User: My target is a calcium-binding protein from an unclassified Pseudomonas, possibly a single domain of it: MEGIGGGVDSVWTSLSSYTLGANVENLFFGGTGNFTAIGNTLNNVLVGGTGNDTFVFGASFGNDQIIGFTDGQDRLNVSVFNITAANFAGNVNIADAGADTVVSFGGADSIRLVGVADATTITATDFILVG

My starting minibinder has 69 residues: DPRIYFRFYKKKGKLYFFFFFENVSERFVMLFISLIILLLKKNKKDFILIYKRDKKGTGYEIPVIIEDN

Backbone model:
């Protein structure tokens, strides 16, 4: 096991669900079908492929990137923030970042949806919320 | 002085491969990973492949855990 300040670590898995260990930065789904990716507190790169994927974020998740996010198929599970459909617009910032869309919740932590150039395609239906 | 080495063992119905690379390019290691994943998928094996790079960027350790169904 590498100590603090080790190199960049990545995992590829065919398992339908995987939780990144605390010192691992990147997670790639190498199987078929739907994937659930559970990130950690590091800046993660998460790739779920073509299925209907779920990306799960904890309260302190850093600055993450999702590659290949598909509106209408994939979802961001941010239920830890206790955001409802009713208060979504006031609590979720969805910003145009050129070729990408950046999602944040009022703090320094963010989710970059790489390759989602039209930020208006991202709506509350792309999230797993509470209530 | 490139070096490639591996170890293998079986435990509780799982196969464990550990591949070690020294003084090879990251591009070569990534091609190797791509080939291993392709082979695992073609043989319909469930797997966890871990990519570890040391701080100096000259050494790589690639544990591969495969379900032996």
């Amino acid at each position: 096991m590498e100590g603090i300040g080790g190199g960049v670590d990545s995992v590829w898995t065919s398992l339908s669900s995987y939780t990144l260990g605390a010192n691992v930065e990147n997670l790639f789904f190498g199987g078929t079908g739907n994937f659930t990716a559970i990130g950690n507190t590091l800046n993660n790169v998460l790739v779920g492929g073509t299925g209907n994927d779920t990306f799960v974020f904890g309260a302190s998740f850093g600055n993450d990137q999702i590659i290949g996010f598909t509106d209408g198929q994939d979802r961001l599970n941010v239920s830890v923030f206790n955001i409802t459909a009713a208060n979504f617009a006031g609590n979720v910032n969805i910003a145009d970042a050129g070729a990408d869309t950046v999602v944040s919740f009022g703090g320094a932590d963010s989710i970059r949806l790489v390759g989602v150039a039209d930020a208006t395609t991202i709506t509350a239906t792309d999230f797993i919320l509470v209530g | 002085d490139p070096r490639i080495y591996f170890r293998f063992y079986k435990k509780k119905g799982k196969l464990y491969f550990f591949f070690f690379f020294e003084n090879v390019s990251e591009r070569f290691v990534m091609l190797f990973i791509s080939l291993i994943i392709l082979l695992l998928k073609k043989n319909k094996k469930d797997f966890i492949l871990i990519y570890k790079r040391d701080k100096k960027g000259t050494g790589y350790e690639i544990p591969v855990i495969i379900e032996d169904n």

Where does it sit?

Reply: All structures and outcomes here are computed predictions, untested by experiment. The site covers target residues Gly3 to Leu15, plus Tyr18 and Gly30. The binder's third strand pairs with the target backbone at Gly7, Ser10, Trp12 and Ser14. Binder Met30, Ile33 and Ile37 on the first helix join Phe47, Leu49 and Tyr51 on that strand around target Trp12.

User: Binder Tyr51 rests against target Ser10 and Trp12, while binder Lys52 grazes target Glu2 and Asp9. True or false: Y51Q/K52N strengthens binding.

Reply: False; predicted binding is essentially unchanged, so the parent sequence, the best design so far, stays. Glutamine keeps the backbone bond to target Ser10 and still meets Trp12, which may explain the tolerance. Asparagine only brushes target Asp9.

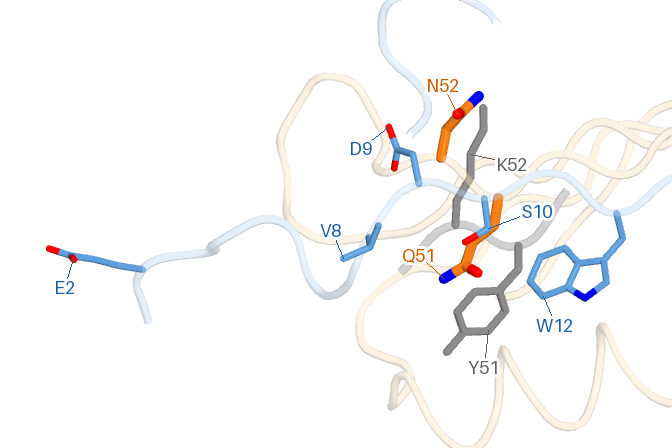
Y51Q/K52N near target Glu2, Asp9, Ser10 and Trp12, with old side chains gray, new ones orange and target residues blue. These views use one predicted model apiece and draw its polar contacts as dashes; the description keeps to bonds found in a majority of the models.

User: Binder Asp54, in a loop, makes slight contact with target Glu2. What happens to affinity with D54L?

Reply: Predicted affinity falls sharply, and the binder has no reliable placement. So faint a contact doesn't explain this, though an oily side chain might suit the loop poorly.

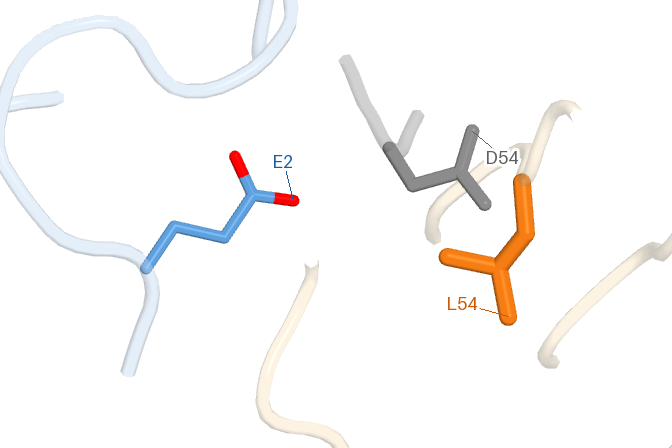
D54L overlaid on the parent pose, near target Glu2.

User: Binder Ile48, on the pairing strand, lies against target Leu15 and Tyr18. Would ordering I48L give me a better binder?

Reply: No, a worse one is predicted. Leucine keeps target Tyr18 but loses Leu15, and packing also disappears between binder Asp46 and target Leu15, and between binder Tyr51 and target Ser10. Isoleucine's branch next to the backbone may fit this surface better.

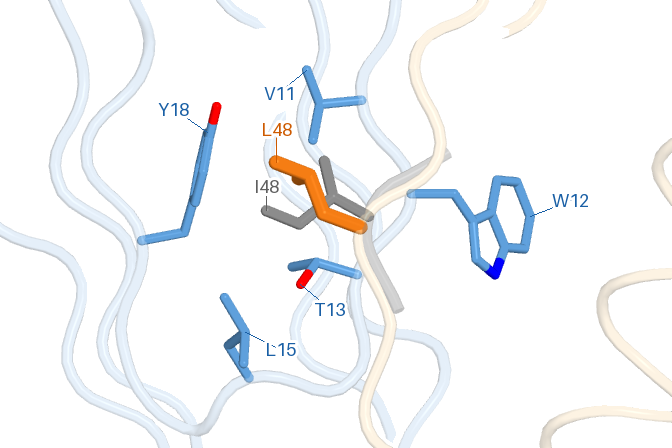
I48L among target Trp12, Thr13, Leu15 and Tyr18.

User: Binder Lys52 only skims target Glu2 and Asp9. Does K52A strengthen the binder's hold?

Reply: No, modelled binding gets much weaker, with no dependable pose. Losing a positive charge near acidic residues could matter, but charge cannot be the whole story, since the design with neutral asparagine holds up.

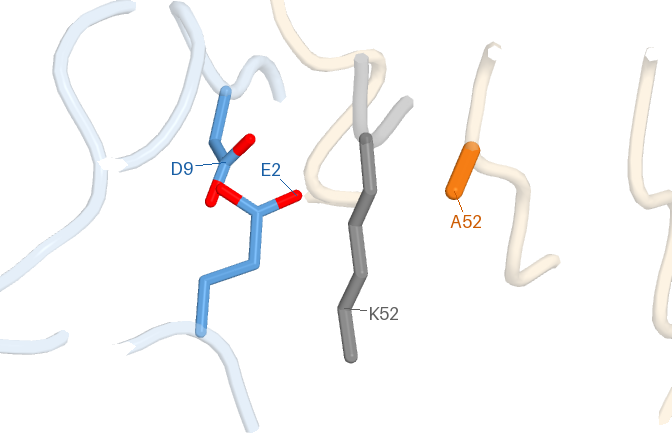
K52A overlaid on the parent pose, near target Glu2 and Asp9.

User: Binder Phe47 contacts target Trp12, Thr13, Ser14 and Gly30. Should I expect a boost from F47Y/K52Y, which also replaces the lysine near target Asp9?

Reply: No, expect a steep decline. The binder's position becomes uncertain, and this design alone cannot show which replacement is responsible.

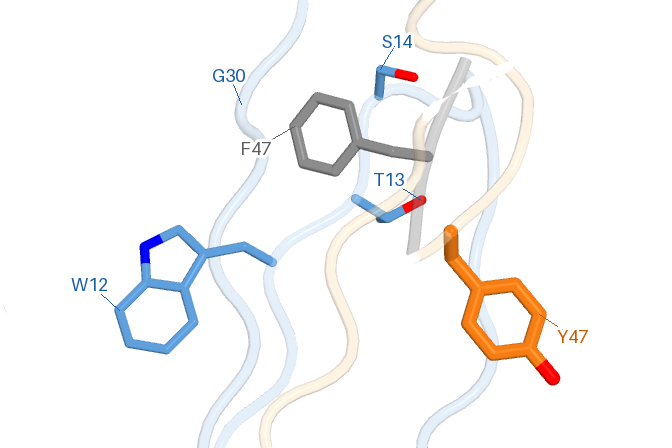
F47Y overlaid on the parent pose, with target Trp12, Thr13, Ser14 and Gly30.

User: Binder loop residue Asp46 hydrogen-bonds to target Ser14 and touches Leu15, while binder Ile48 meets target Leu15 and Tyr18. Is D46P/I48Y tolerated without loss of affinity?

Reply: No, much of the predicted affinity is lost, and no clear pose emerges. Proline cannot supply aspartate's side-chain hydrogen bonding, and tyrosine may be too bulky, but their effects aren't separated.

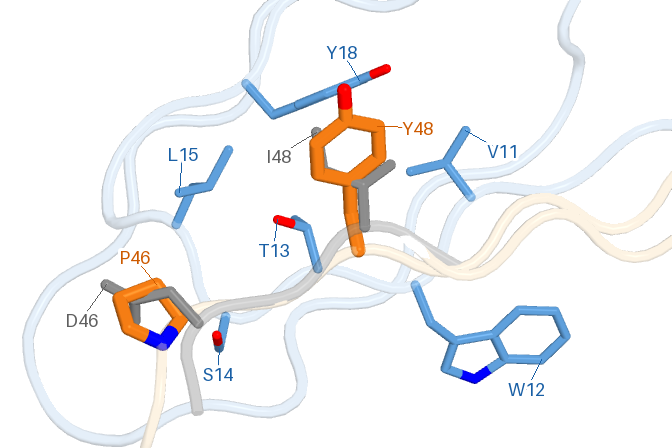
D46P/I48Y near target Trp12, Ser14, Leu15 and Tyr18.

User: Back to binder Phe47, against target Trp12 to Ser14 and Gly30. True or false: F47Y alone strengthens binding.

Reply: True, predicted binding improves, and F47Y enters the parent sequence. Tyrosine retains the packing on target Trp12 to Ser14 and the backbone hydrogen bonds, though not the contact with Gly30. The contacts don't explain the gain; perhaps a hydroxyl suits this partly polar edge. The result also points to K52Y as the likely liability in the earlier pair.

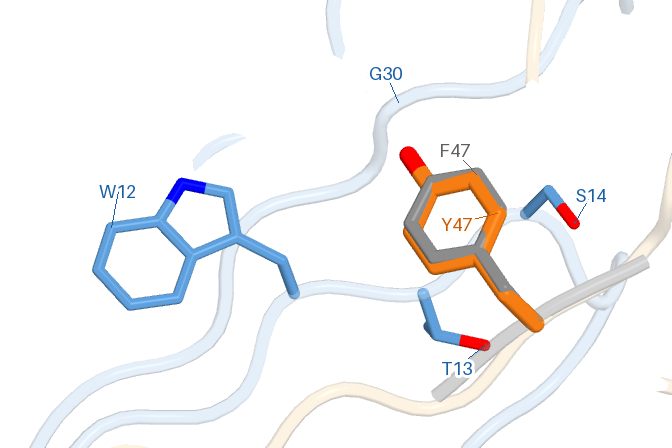
F47Y beside target Trp12, Thr13, Ser14 and Gly30.

User: Binder Tyr47 now lies along target Trp12 to Ser14, and binder loop residue Lys45 brushes that serine. What happens to affinity with K45H/Y47M?

Reply: Computed affinity drops steeply, leaving no trustworthy pose. Flexible methionine may be a poor substitute for a flat ring, although K45H could contribute.

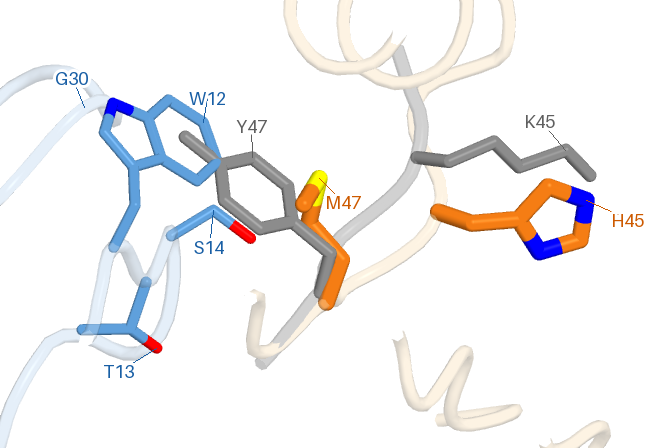
K45H/Y47M near target Trp12, Thr13, Ser14 and Gly30.

User: Binder Lys41, on the helix, touches target Gly30 and hydrogen-bonds to its backbone. Binder Leu49 pairs with target Trp12 and packs against it. Would ordering K41Q/L49R give me a better binder?

Reply: No, the prediction is a far worse binder with no settled position. Arginine may disrupt the nonpolar cluster around target Trp12, and replacing the lysine may add to the cost.

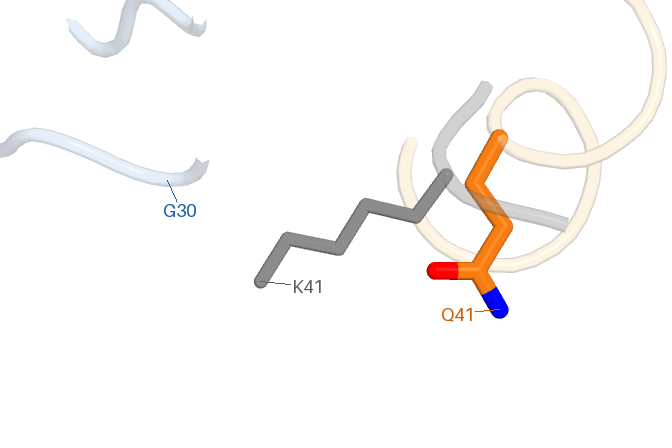
K41Q overlaid on the parent pose, near target Gly30.

User: Binder Ile48 still bridges target Leu15 and Tyr18. Does I48M strengthen the hold?

Reply: No, predicted binding gets much weaker. Methionine reaches target Thr13 and Tyr18 but, like leucine, misses Leu15. This suggests that shape matters here as well as hydrophobicity.

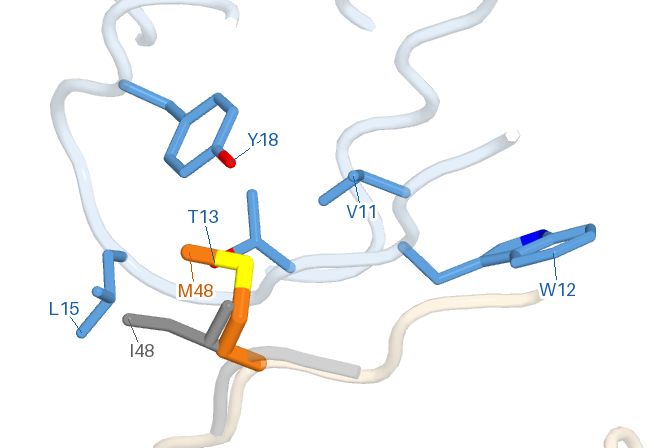
I48M among target Trp12, Thr13, Leu15 and Tyr18.

User: Binder Leu49 sits on target Trp12, and binder Glu67, on the fourth strand, just reaches target Leu15. Should I expect L49F/E67H to boost binding?

Reply: No, expect a large decline. Phenylalanine keeps leucine's contacts, histidine settles against target Leu15, and binder Tyr47 gains a hydrogen bond to the backbone of target Gly30. However, binder Ile33 and Lys41 lose their packing on target Trp12 and Gly30, respectively. The larger ring may be nudging the helix away, though neither replacement is isolated.

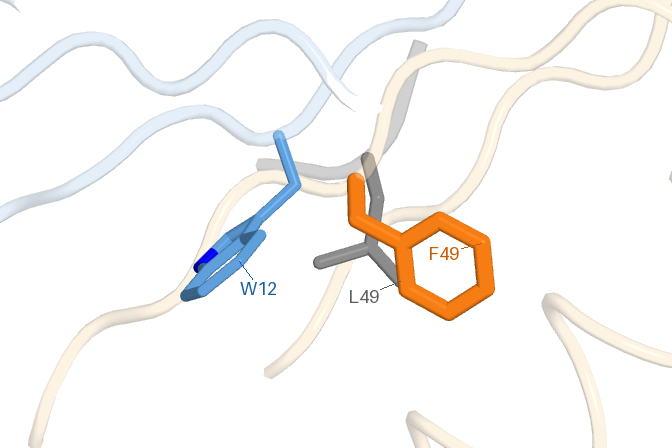
L49F beside target Trp12.

User: Binder Glu26, on the helix, has no lasting target contact, while binder Lys52 now leans on target Asp9. Is E26D/K52P tolerated without loss of affinity?

Reply: No, affinity is predicted to fall. Proline only grazes target Asp9, and binder Ile33 loses target Trp12. Proline lacks a backbone NH and may distort the strand, but a role for E26D isn't excluded.

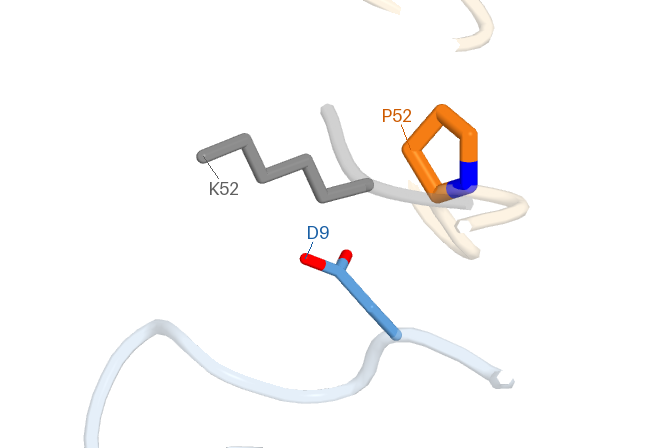
K52P beside target Asp9.

User: Binder Asn43, also on the helix, makes no consistent target contact. True or false: N43Y strengthens binding.

Reply: False; computed binding is about the same, and the parent sequence stays. Tyrosine doesn't engage the target either, which probably explains the lack of effect.

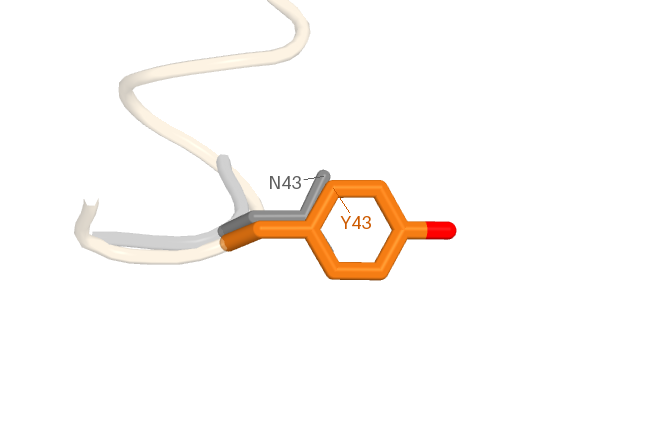
N43Y, with no target residue close enough to draw.

User: With binder Lys52 against target Asp9, what happens to affinity when K52F is introduced?

Reply: Predicted affinity falls a long way, and the binder cannot be placed reliably. Together with the K52Y design, this suggests that aromatic rings are a poor match for this acidic spot.

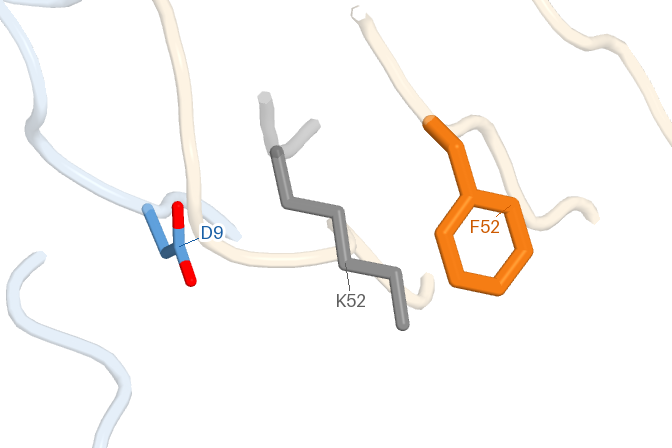
K52F overlaid on the parent pose, near target Asp9.

User: Binder Glu67 has only a glancing contact with target Leu15. Would ordering E67F give me a better binder?

Reply: Yes, a better one is predicted, and E67F joins F47Y in the parent sequence. Phenylalanine packs against target Leu15, probably offering that nonpolar side chain a better partner than a charged carboxylate.

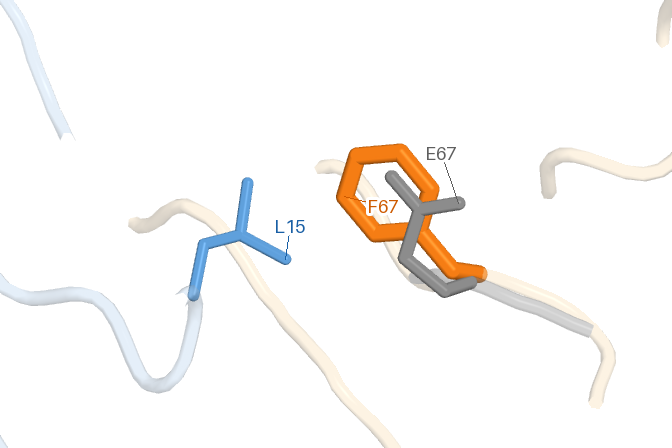
E67F beside target Leu15.

User: Binder Leu49 meets target Trp12 through both backbone bonding and packing. Does L49K strengthen the hold?

Reply: No, modelled binding gets far weaker, with no convincing pose. As with the arginine design, a charge in the nonpolar cluster is a plausible cause.

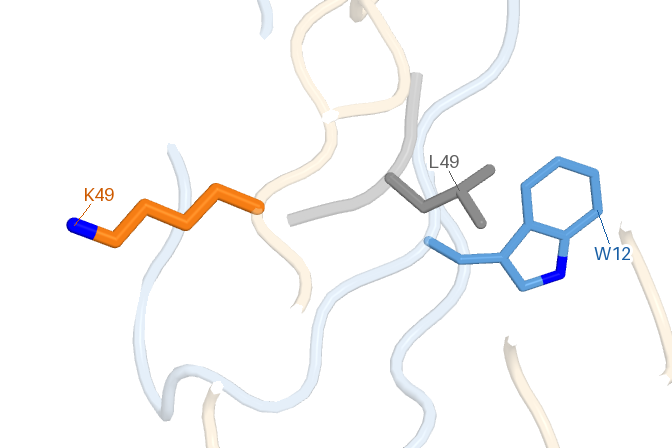
L49K overlaid on the parent pose, near target Trp12.

User: Binder Tyr51 contacts target Ser10 and Trp12, while binder Gly59, on the fourth strand, has no regular target partner. Should I expect Y51L/G59K to boost binding?

Reply: Yes, a boost is predicted, and both replacements enter the parent sequence. Leucine stops packing on target Ser10 but keeps the backbone bond there and the contact with Trp12. The new lysine brushes target Ile4. Binder Lys52 also gains packing on that isoleucine, and binder Arg53 gains backbone bonds to target Gly5 and Gly7, the latter also seen in the starting design. Better pairing with this glycine-rich loop may be the reason, but neither replacement can be credited alone.

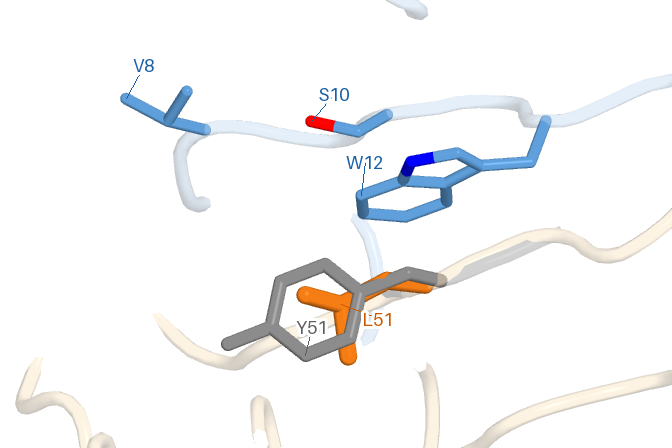
Y51L near target Val8, Ser10 and Trp12.

User: The binder's own Ile4 and Phe8, on its first strand, make no stable target contacts. Is I4F/F8S tolerated without loss of affinity?

Reply: Yes, with predicted affinity about unchanged, so the parent sequence stays. Neither new residue engages the target, consistent with both lying outside the interface.

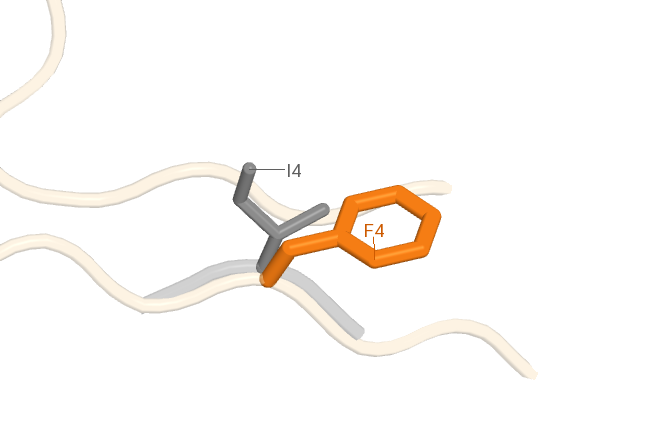
I4F, with no target residue close enough to draw.

User: Which design is best overall?

Reply: The one carrying F47Y/Y51L/G59K/E67F, predicted to bind far better than the start, with a confidently modelled interface: DPRIYFRFYKKKGKLYFFFFFENVSERFVMLFISLIILLLKKNKKDYILILKRDKKGTKYEIPVIIFDN

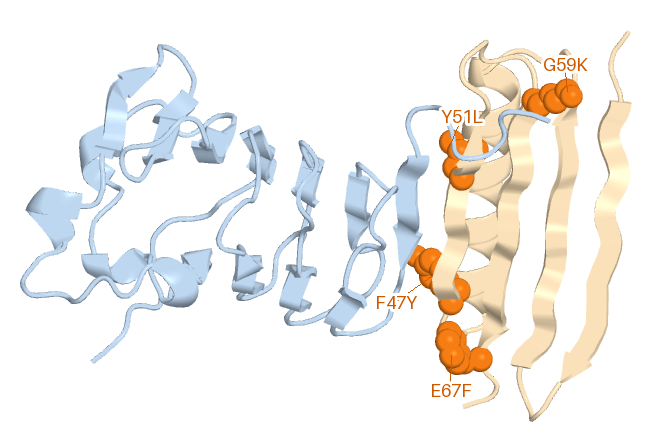
The final complex, with the target pale blue, the binder pale orange and side chains that differ from the start as orange spheres.

User: What does this target want from a binder?

Reply: The predictions favor a strand that pairs through binder positions 47, 49, 51 and 53 with the target backbone from Ser14 back to Gly5. They also favor nonpolar packing around target Trp12, from binder Met30, Ile33, Ile37, Leu49 and Leu51, with tyrosine preferred at 47. Position 51 appears fairly permissive. Target Leu15 suits isoleucine at binder 48, which also reaches target Tyr18, and phenylalanine at binder 67. At the edges, binder Lys41 and Asp46 hydrogen-bond to target Gly30 and Ser14, and binder Lys52 lies against target Ile4 and Asp9.

In the binder, the predictions disfavor leucine or methionine at 48, lysine at 49, alanine or an aromatic ring at 52, and leucine at 54. Proline at 46 or 52, methionine at 47, tyrosine at 48, and arginine or phenylalanine at 49 are also suspect, though each appears only alongside another replacement.